User: How does a small protein grip a surface of exposed strands, where backbone groups, charges and aromatic rings lie side by side? The target is a cupin domain-containing (S)-ureidoglycine aminohydrolase protein from Alphaproteobacteria, and the binder has 92 residues.

Target: MVGEPKHRTWNVEDDGEGTYAGLWESTPGEWRIEYDEWEFCHIISGEGTVTHDDGTTLRYGPGDAFVLRPGFRGTWRVDLTTRKHYVIRT

Starting binder: QFSLEDRKKMFRFFVQVADEAKRQGITAEELFEQLKDSGNPTVAAYARYYLSHPVNGPEKEEKLLAELADAYNNGTPKEKEKALKKFMVLFR

Reply: Polar groups that give up water need new partners, and nonpolar surfaces need a close fit. Here a short binder strand meets target Arg8 and Thr9, while the binder's last helix lies against target Asn11, Tyr20 and Ile88. All structures and binding effects discussed are predictions, not measurements.

User: Binder Glu5 and Glu61 sit in helices, without steady target contact. Do E5A and E61N improve predicted recognition?

Reply: Yes, predicted recognition improves, and this variant becomes the current lead. Neither new residue engages the target, so any effect is probably indirect. Elsewhere, binder Ser52 and His53 gain hydrogen bonds to target His7, and binder Gln1 meets target Arg32.

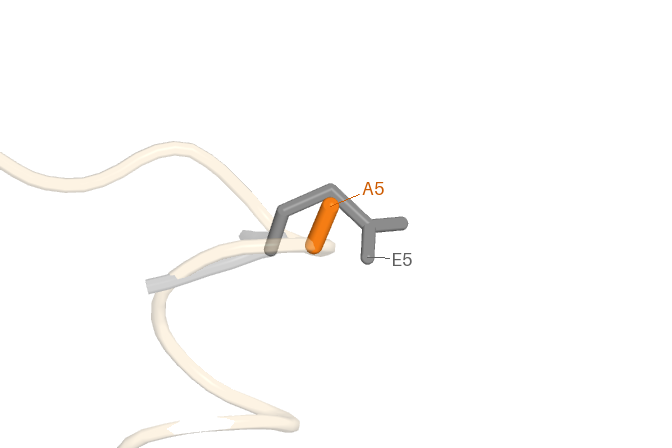
E5A, with no target residue near enough to draw; close-ups show old side chains in gray, new ones in orange and target residues in blue. These views use one predicted model apiece and draw its polar contacts as dashes; some don't hold up in repeat predictions, and the text doesn't count them.

User: Binder Val55 rests on target Thr9, while binder Asn56 bonds to that residue's backbone and touches target Trp10. Do V55L and N56G improve modelled complementarity?

Reply: No, predicted binding worsens. Both new residues only graze the target, and the recently gained contacts disappear. The strand pairing seems to loosen, though neither mutation can be blamed alone.

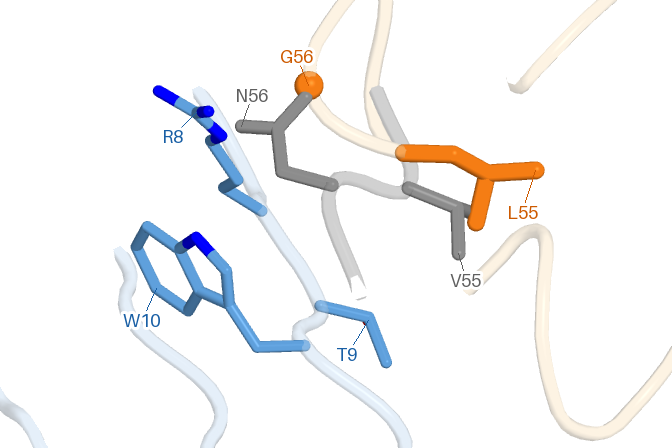
V55L and N56G beside target Arg8, Thr9 and Trp10.

User: Binder Leu4, in the first helix, contacts target Glu34, and binder Val89, in the last, sits against target Tyr20 and Ile88. Would an L4K, V89Y variant be expected to bind less well than the current lead?

Reply: Yes, less well. The lysine forms a salt bridge with target Asp36 but nears the like-charged Arg73. The tyrosine keeps target Tyr20 and trades Ile88 for Glu37 and Thr90, perhaps fitting less snugly than valine.

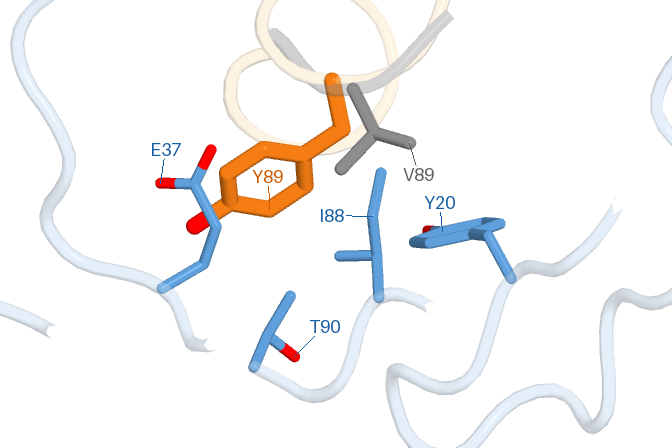
V89Y among target Tyr20, Glu37, Ile88 and Thr90.

User: Binder Gln1 touches target Arg32. Binder Leu90 lies against target Asn11, its backbone bonded to Thr9. Do Q1L and L90E improve predicted recognition?

Reply: No, it is predicted to be far worse, with no reliable docking. Burying a carboxylate in leucine's place could be costly, but Q1L may contribute.

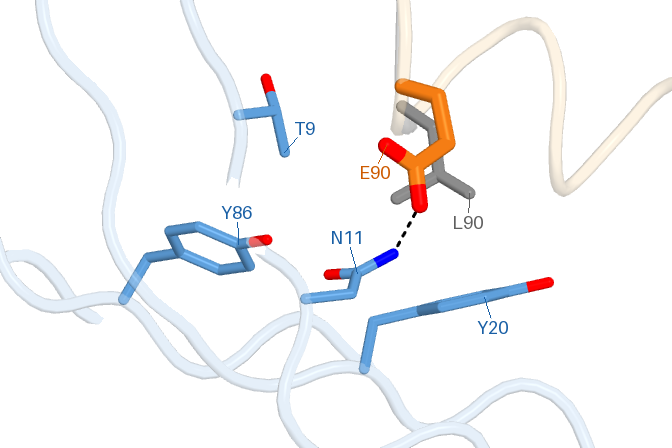
L90E near target Thr9, Asn11, Tyr20 and Tyr86.

User: Binder His53 bonds to target His7. The binder's terminal Arg92 hydrogen-bonds to target Tyr35 and forms salt bridges with Glu37 and Glu39. Do H53Q and R92F improve modelled complementarity?

Reply: No, predicted binding drops sharply, and the binder's placement becomes uncertain. Phenylalanine cannot pair with those carboxylates, a plausible cost alongside losing the histidine.

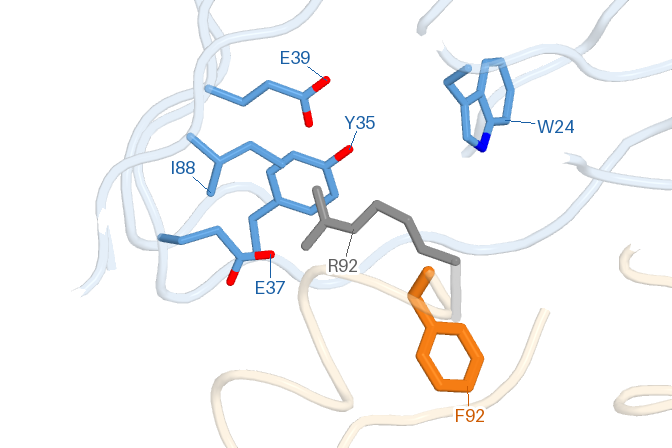
R92F laid onto the earlier design's pose, near target Tyr35, Glu37 and Glu39.

User: Binder Pro54, in the strand, touches target Arg8 and bonds to the Thr9 backbone. Binder Glu29 and Gly57 make no lasting contact. Would an E29S, P54E, G57T variant be expected to bind less well?

Reply: No, it is predicted to bind better, and all three mutations enter the current lead. Glu54 adds a backbone bond to target His7 and a salt bridge with Arg8, although the binder loses some packing on target Thr9, Trp10 and Arg32. Unlike proline, glutamate has a backbone NH to donate. That and its charge make it the likeliest contributor, as the other new residues stay off the target.

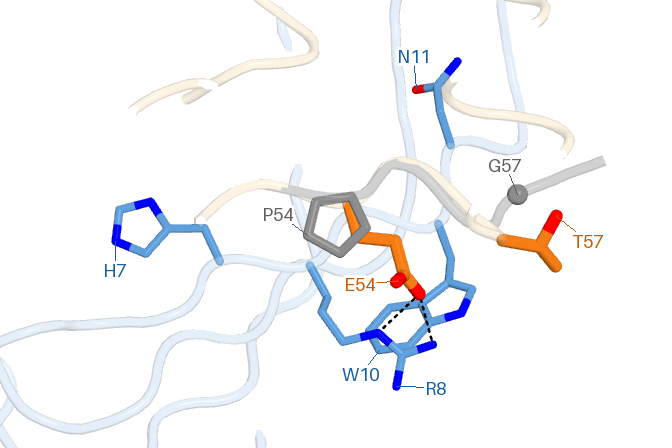
P54E and G57T near target His7, Arg8, Trp10 and Asn11.

User: Binder Ser52 pairs with the target His7 backbone, binder Glu54 with target Arg8, and binder Arg92 with target Glu37 and Glu39. Do S52D, E54D and R92D improve predicted recognition?

Reply: No, predicted recognition deteriorates greatly, leaving no trustworthy pose. Aspartate at 92 would face two negative charges, and aspartates generally favor strand pairing poorly, so several causes are possible.

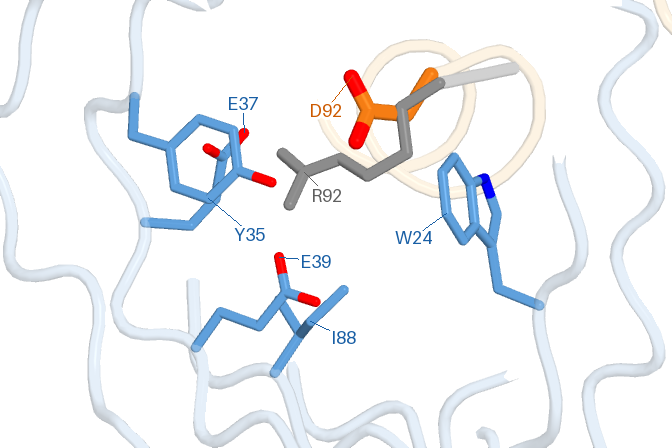
R92D laid onto the earlier design's pose, near target Tyr35, Glu37 and Glu39.

User: Binder Gln1 now touches target Met1, binder Ser3 brushes target Glu34, and binder Val89 still meets target Tyr20 and Ile88. Do Q1L, S3N and V89T improve modelled complementarity?

Reply: No, predicted binding is much worse. Leu1 and Asn3 hardly reach the target, and Thr89 keeps valine's partners. The contacts explain little, though a hydroxyl may suit that nonpolar patch poorly.

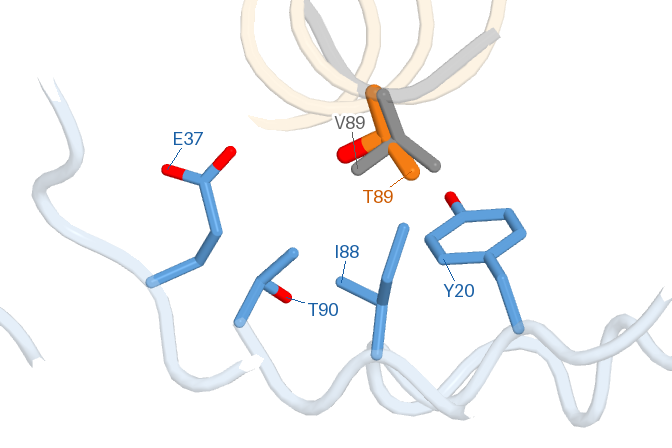
V89T beside target Tyr20 and Ile88.

User: Binder Asn40 has no steady contact, Glu54 holds target His7, Arg8 and Thr9, and binder Asn56 bonds to the target Thr9 backbone. Would an N40D, E54P, N56G variant be expected to bind less well?

Reply: Yes, less well. Gly56 keeps its backbone bond and Asp40 stays off the target. Proline gives up the bond to target His7 and the Arg8 salt bridge, the likeliest cost.

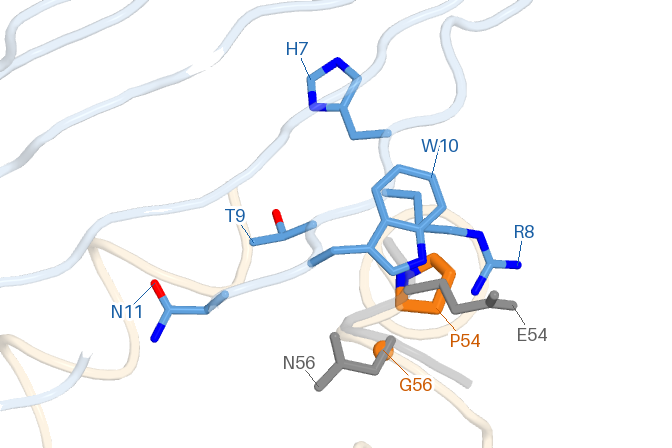
E54P and N56G along target His7, Arg8 and Thr9.

User: Binder Glu54 pairs with target Arg8, and binder Leu90 rests on target Asn11. Do E54K and L90Y improve predicted recognition?

Reply: No, predicted recognition falls steeply. Lys54 keeps the backbone bonds but loses the salt bridge, while Tyr90 adds a hydrogen bond to target Asn11 and touches Thr9. Charge reversal, the bulkier ring or both could be responsible.

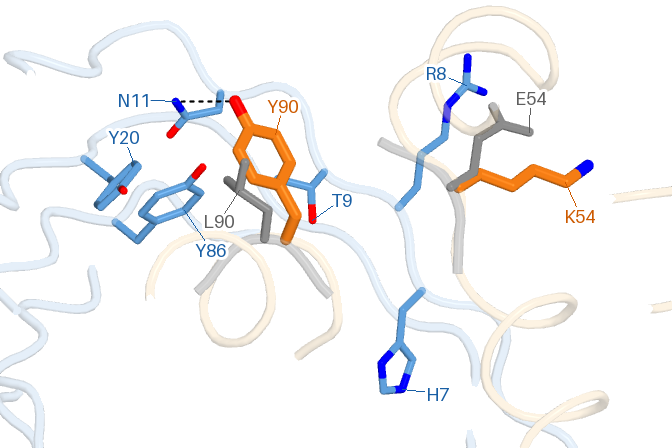
E54K and L90Y near target Arg8, Thr9 and Asn11.

User: Binder Gln1 touches target Met1, and binder Ser3 skims target Glu34. Binder Lys86 bridges to target Asp14 and lies against Tyr20. Do Q1R, S3A and K86A improve modelled complementarity?

Reply: No, predicted binding is far worse, with no dependable arrangement. Alanine lacks both lysine's charge and its long hydrocarbon stem, so K86A is the natural suspect, though it is not isolated.

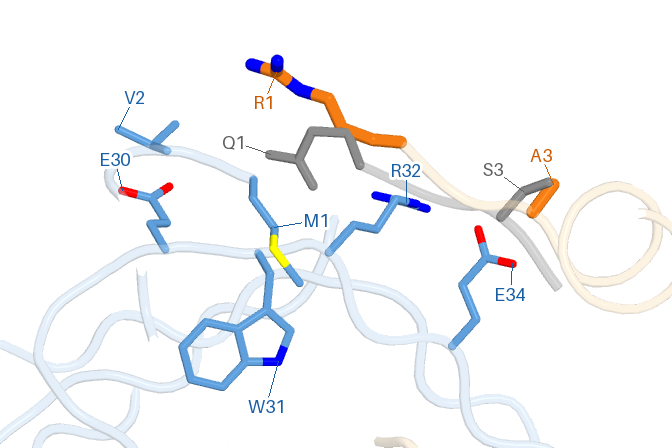
Q1R and S3A near target Met1, Arg32 and Glu34.

User: Binder Leu4 and Ser52 bond through their backbones to target Glu34 and His7, respectively, and binder Arg92 pairs with target Glu37 and Glu39. Would an L4R, S52Q, R92W variant be expected to bind less well?

Reply: Yes, less well. Gln52 keeps its bond, Arg4 gains salt bridges with target Asp36 and Glu37, and Trp92 nestles among target Trp24, Trp31, Ile33, Tyr35 and Trp76. These additions may not repay the loss of the salt bridges at 92.

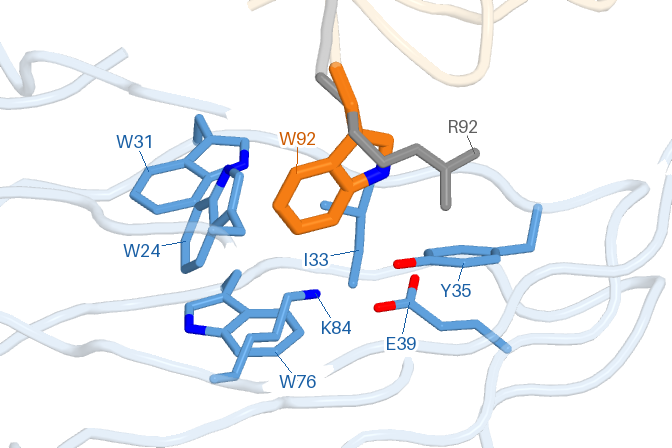
R92W among target Trp24, Trp31, Ile33, Tyr35 and Trp76.

User: Binder Asn40, in a loop, and Asp70, in a helix, have no steady target contact, while binder Asn56 bonds to the target Thr9 backbone. Do N40D, N56G and D70E improve predicted recognition?

Reply: Yes, predicted recognition improves, making this the current lead. Gly56 keeps the bond, which needs no side chain, and binder Tyr49 replaces Gln1 against target Met1. The contacts do not clearly explain the gain. Since N40D and N56G also accompanied E54P, that earlier setback points further toward proline, though D70E differs too.

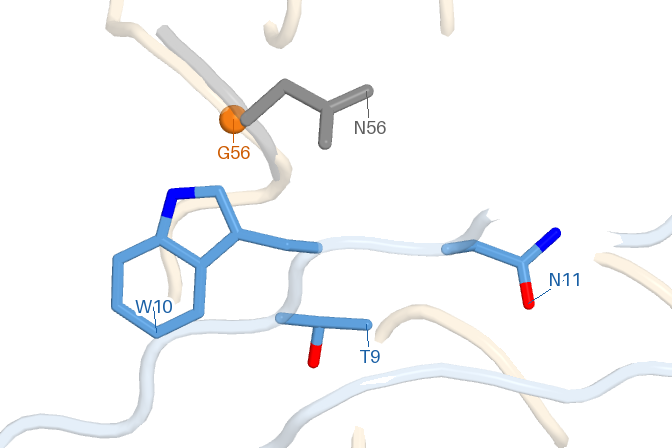
N56G beside target Thr9, Trp10 and Asn11.

User: Binder Gln1 now bonds to the target Arg32 backbone. Binder Val89 still meets target Tyr20 and Ile88, and binder Arg92 the two glutamates. Do Q1L, V89M and R92E improve modelled complementarity?

Reply: No, predicted binding worsens greatly. Leu1 touches target Arg32 without the bond, and Met89 extends to target Glu37 and Thr90. Glu92 retains a bond to target Tyr35 but sits near Glu37 and Glu39, where repulsion probably hurts.

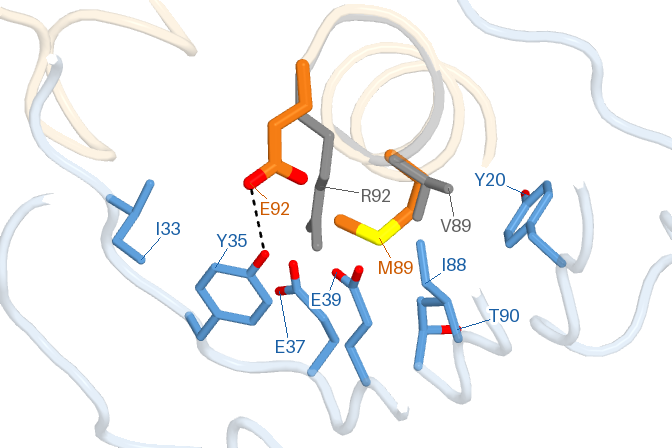
V89M and R92E near target Tyr20, Tyr35, Glu37 and Glu39.

User: Binder Glu54 bridges to target Arg8, and binder Arg92 to target Glu37 and Glu39. Would an E54H, R92N variant be expected to bind less well?

Reply: Yes, far less well. Both positions still make backbone bonds, but their salt bridges vanish, and Asn92 loses target Tyr35 and Ile88. Backbone bonding alone seems insufficient.

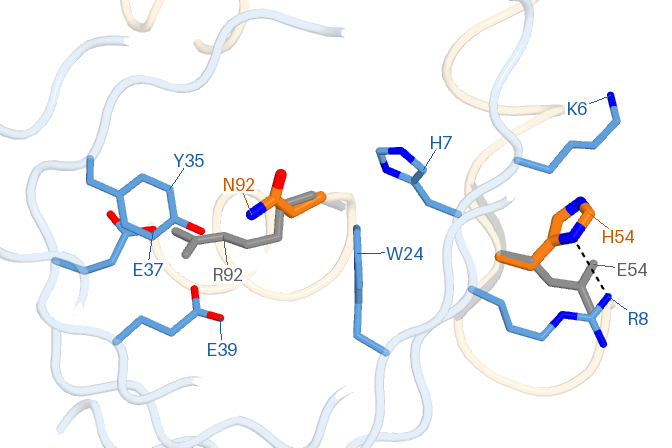
E54H and R92N near target Arg8, Tyr35, Glu37 and Glu39.

User: Binder Met88 only grazes target Glu37, and binder Leu90 lies on target Asn11. Do M88K and L90I improve predicted recognition?

Reply: No, predicted recognition is much poorer. Lys88 gains a salt bridge with target Asp36, and Ile90 keeps target Asn11 while adding a backbone bond to Thr9. These contacts do not account for the decline; isoleucine's branching may strain the helix.

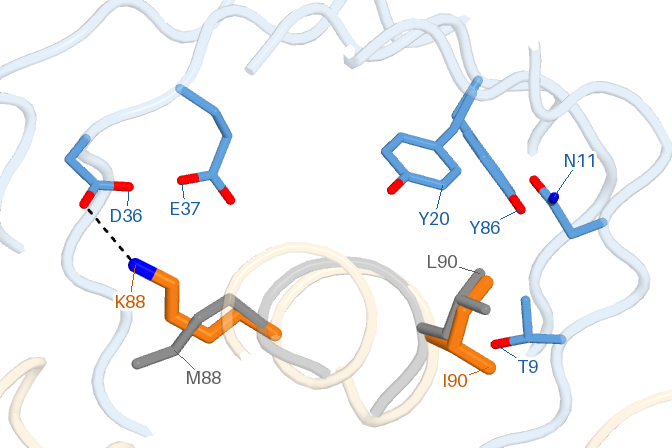
M88K and L90I near target Thr9, Asn11, Asp36 and Glu37.

User: Binder Leu90 touches target Asn11, and binder Arg92 engages target Tyr35, Ile88 and both glutamates. Do L90I and R92K improve modelled complementarity?

Reply: No, predicted binding worsens. Ile90 contacts target Thr9 and Asn11. Lys92 preserves the salt bridges but loses the hydrogen bond to target Tyr35. Arginine's broader bonding group may fit better, though L90I could also be the cause.

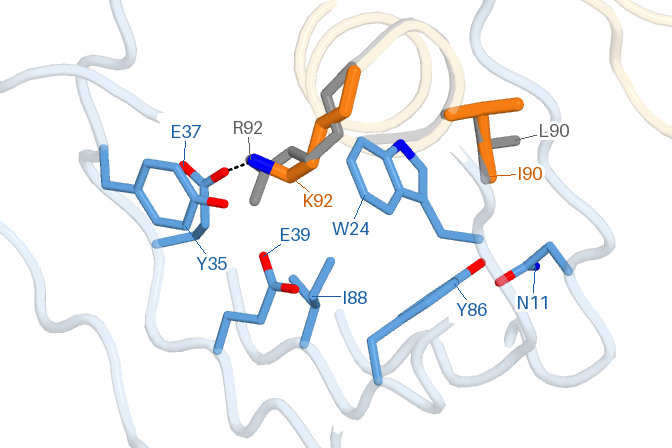
L90I and R92K near target Asn11, Tyr35, Glu37 and Glu39.

User: Which design comes out best overall?

Reply: The current lead, carrying E5A, E29S, N40D, P54E, N56G, G57T, E61N and D70E. It is predicted to bind far better than the start, with a confidently modelled interface.

Final binder: QFSLADRKKMFRFFVQVADEAKRQGITASELFEQLKDSGDPTVAAYARYYLSHEVGTPEKNEKLLAELAEAYNNGTPKEKEKALKKFMVLFR

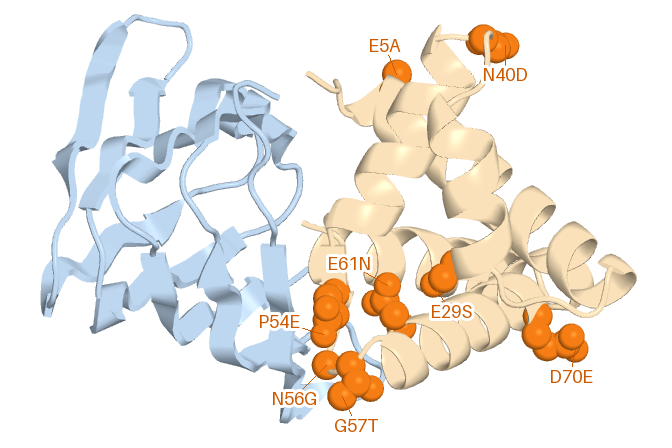
The final complex, with the target pale blue, the binder pale orange and side chains that differ from the start as orange spheres.

User: What does this target want from a binder?

Reply: The predictions favor backbone pairing from binder positions 52, 54 and 56 to target His7 and Thr9, with histidine at 53 against target His7 and glutamate at 54 facing target Arg8. Glycine suffices at 56.

At the binder's C-terminal end, they favor Lys86 against target Asp14 and Tyr20, a compact nonpolar Val89 on target Tyr20 and Ile88, and Leu90 on target Asn11. Binder Arg92 supplies both positive charge for target Glu37 and Glu39 and a hydrogen bond to Tyr35.

They disfavor proline or positive charge at 54, acidic or neutral residues at 92, and bulkier or more polar replacements at 89 and 90. Extra salt bridges to target Asp36 never come with a predicted gain. Because mutations always come in groups, each single-position preference remains an inference.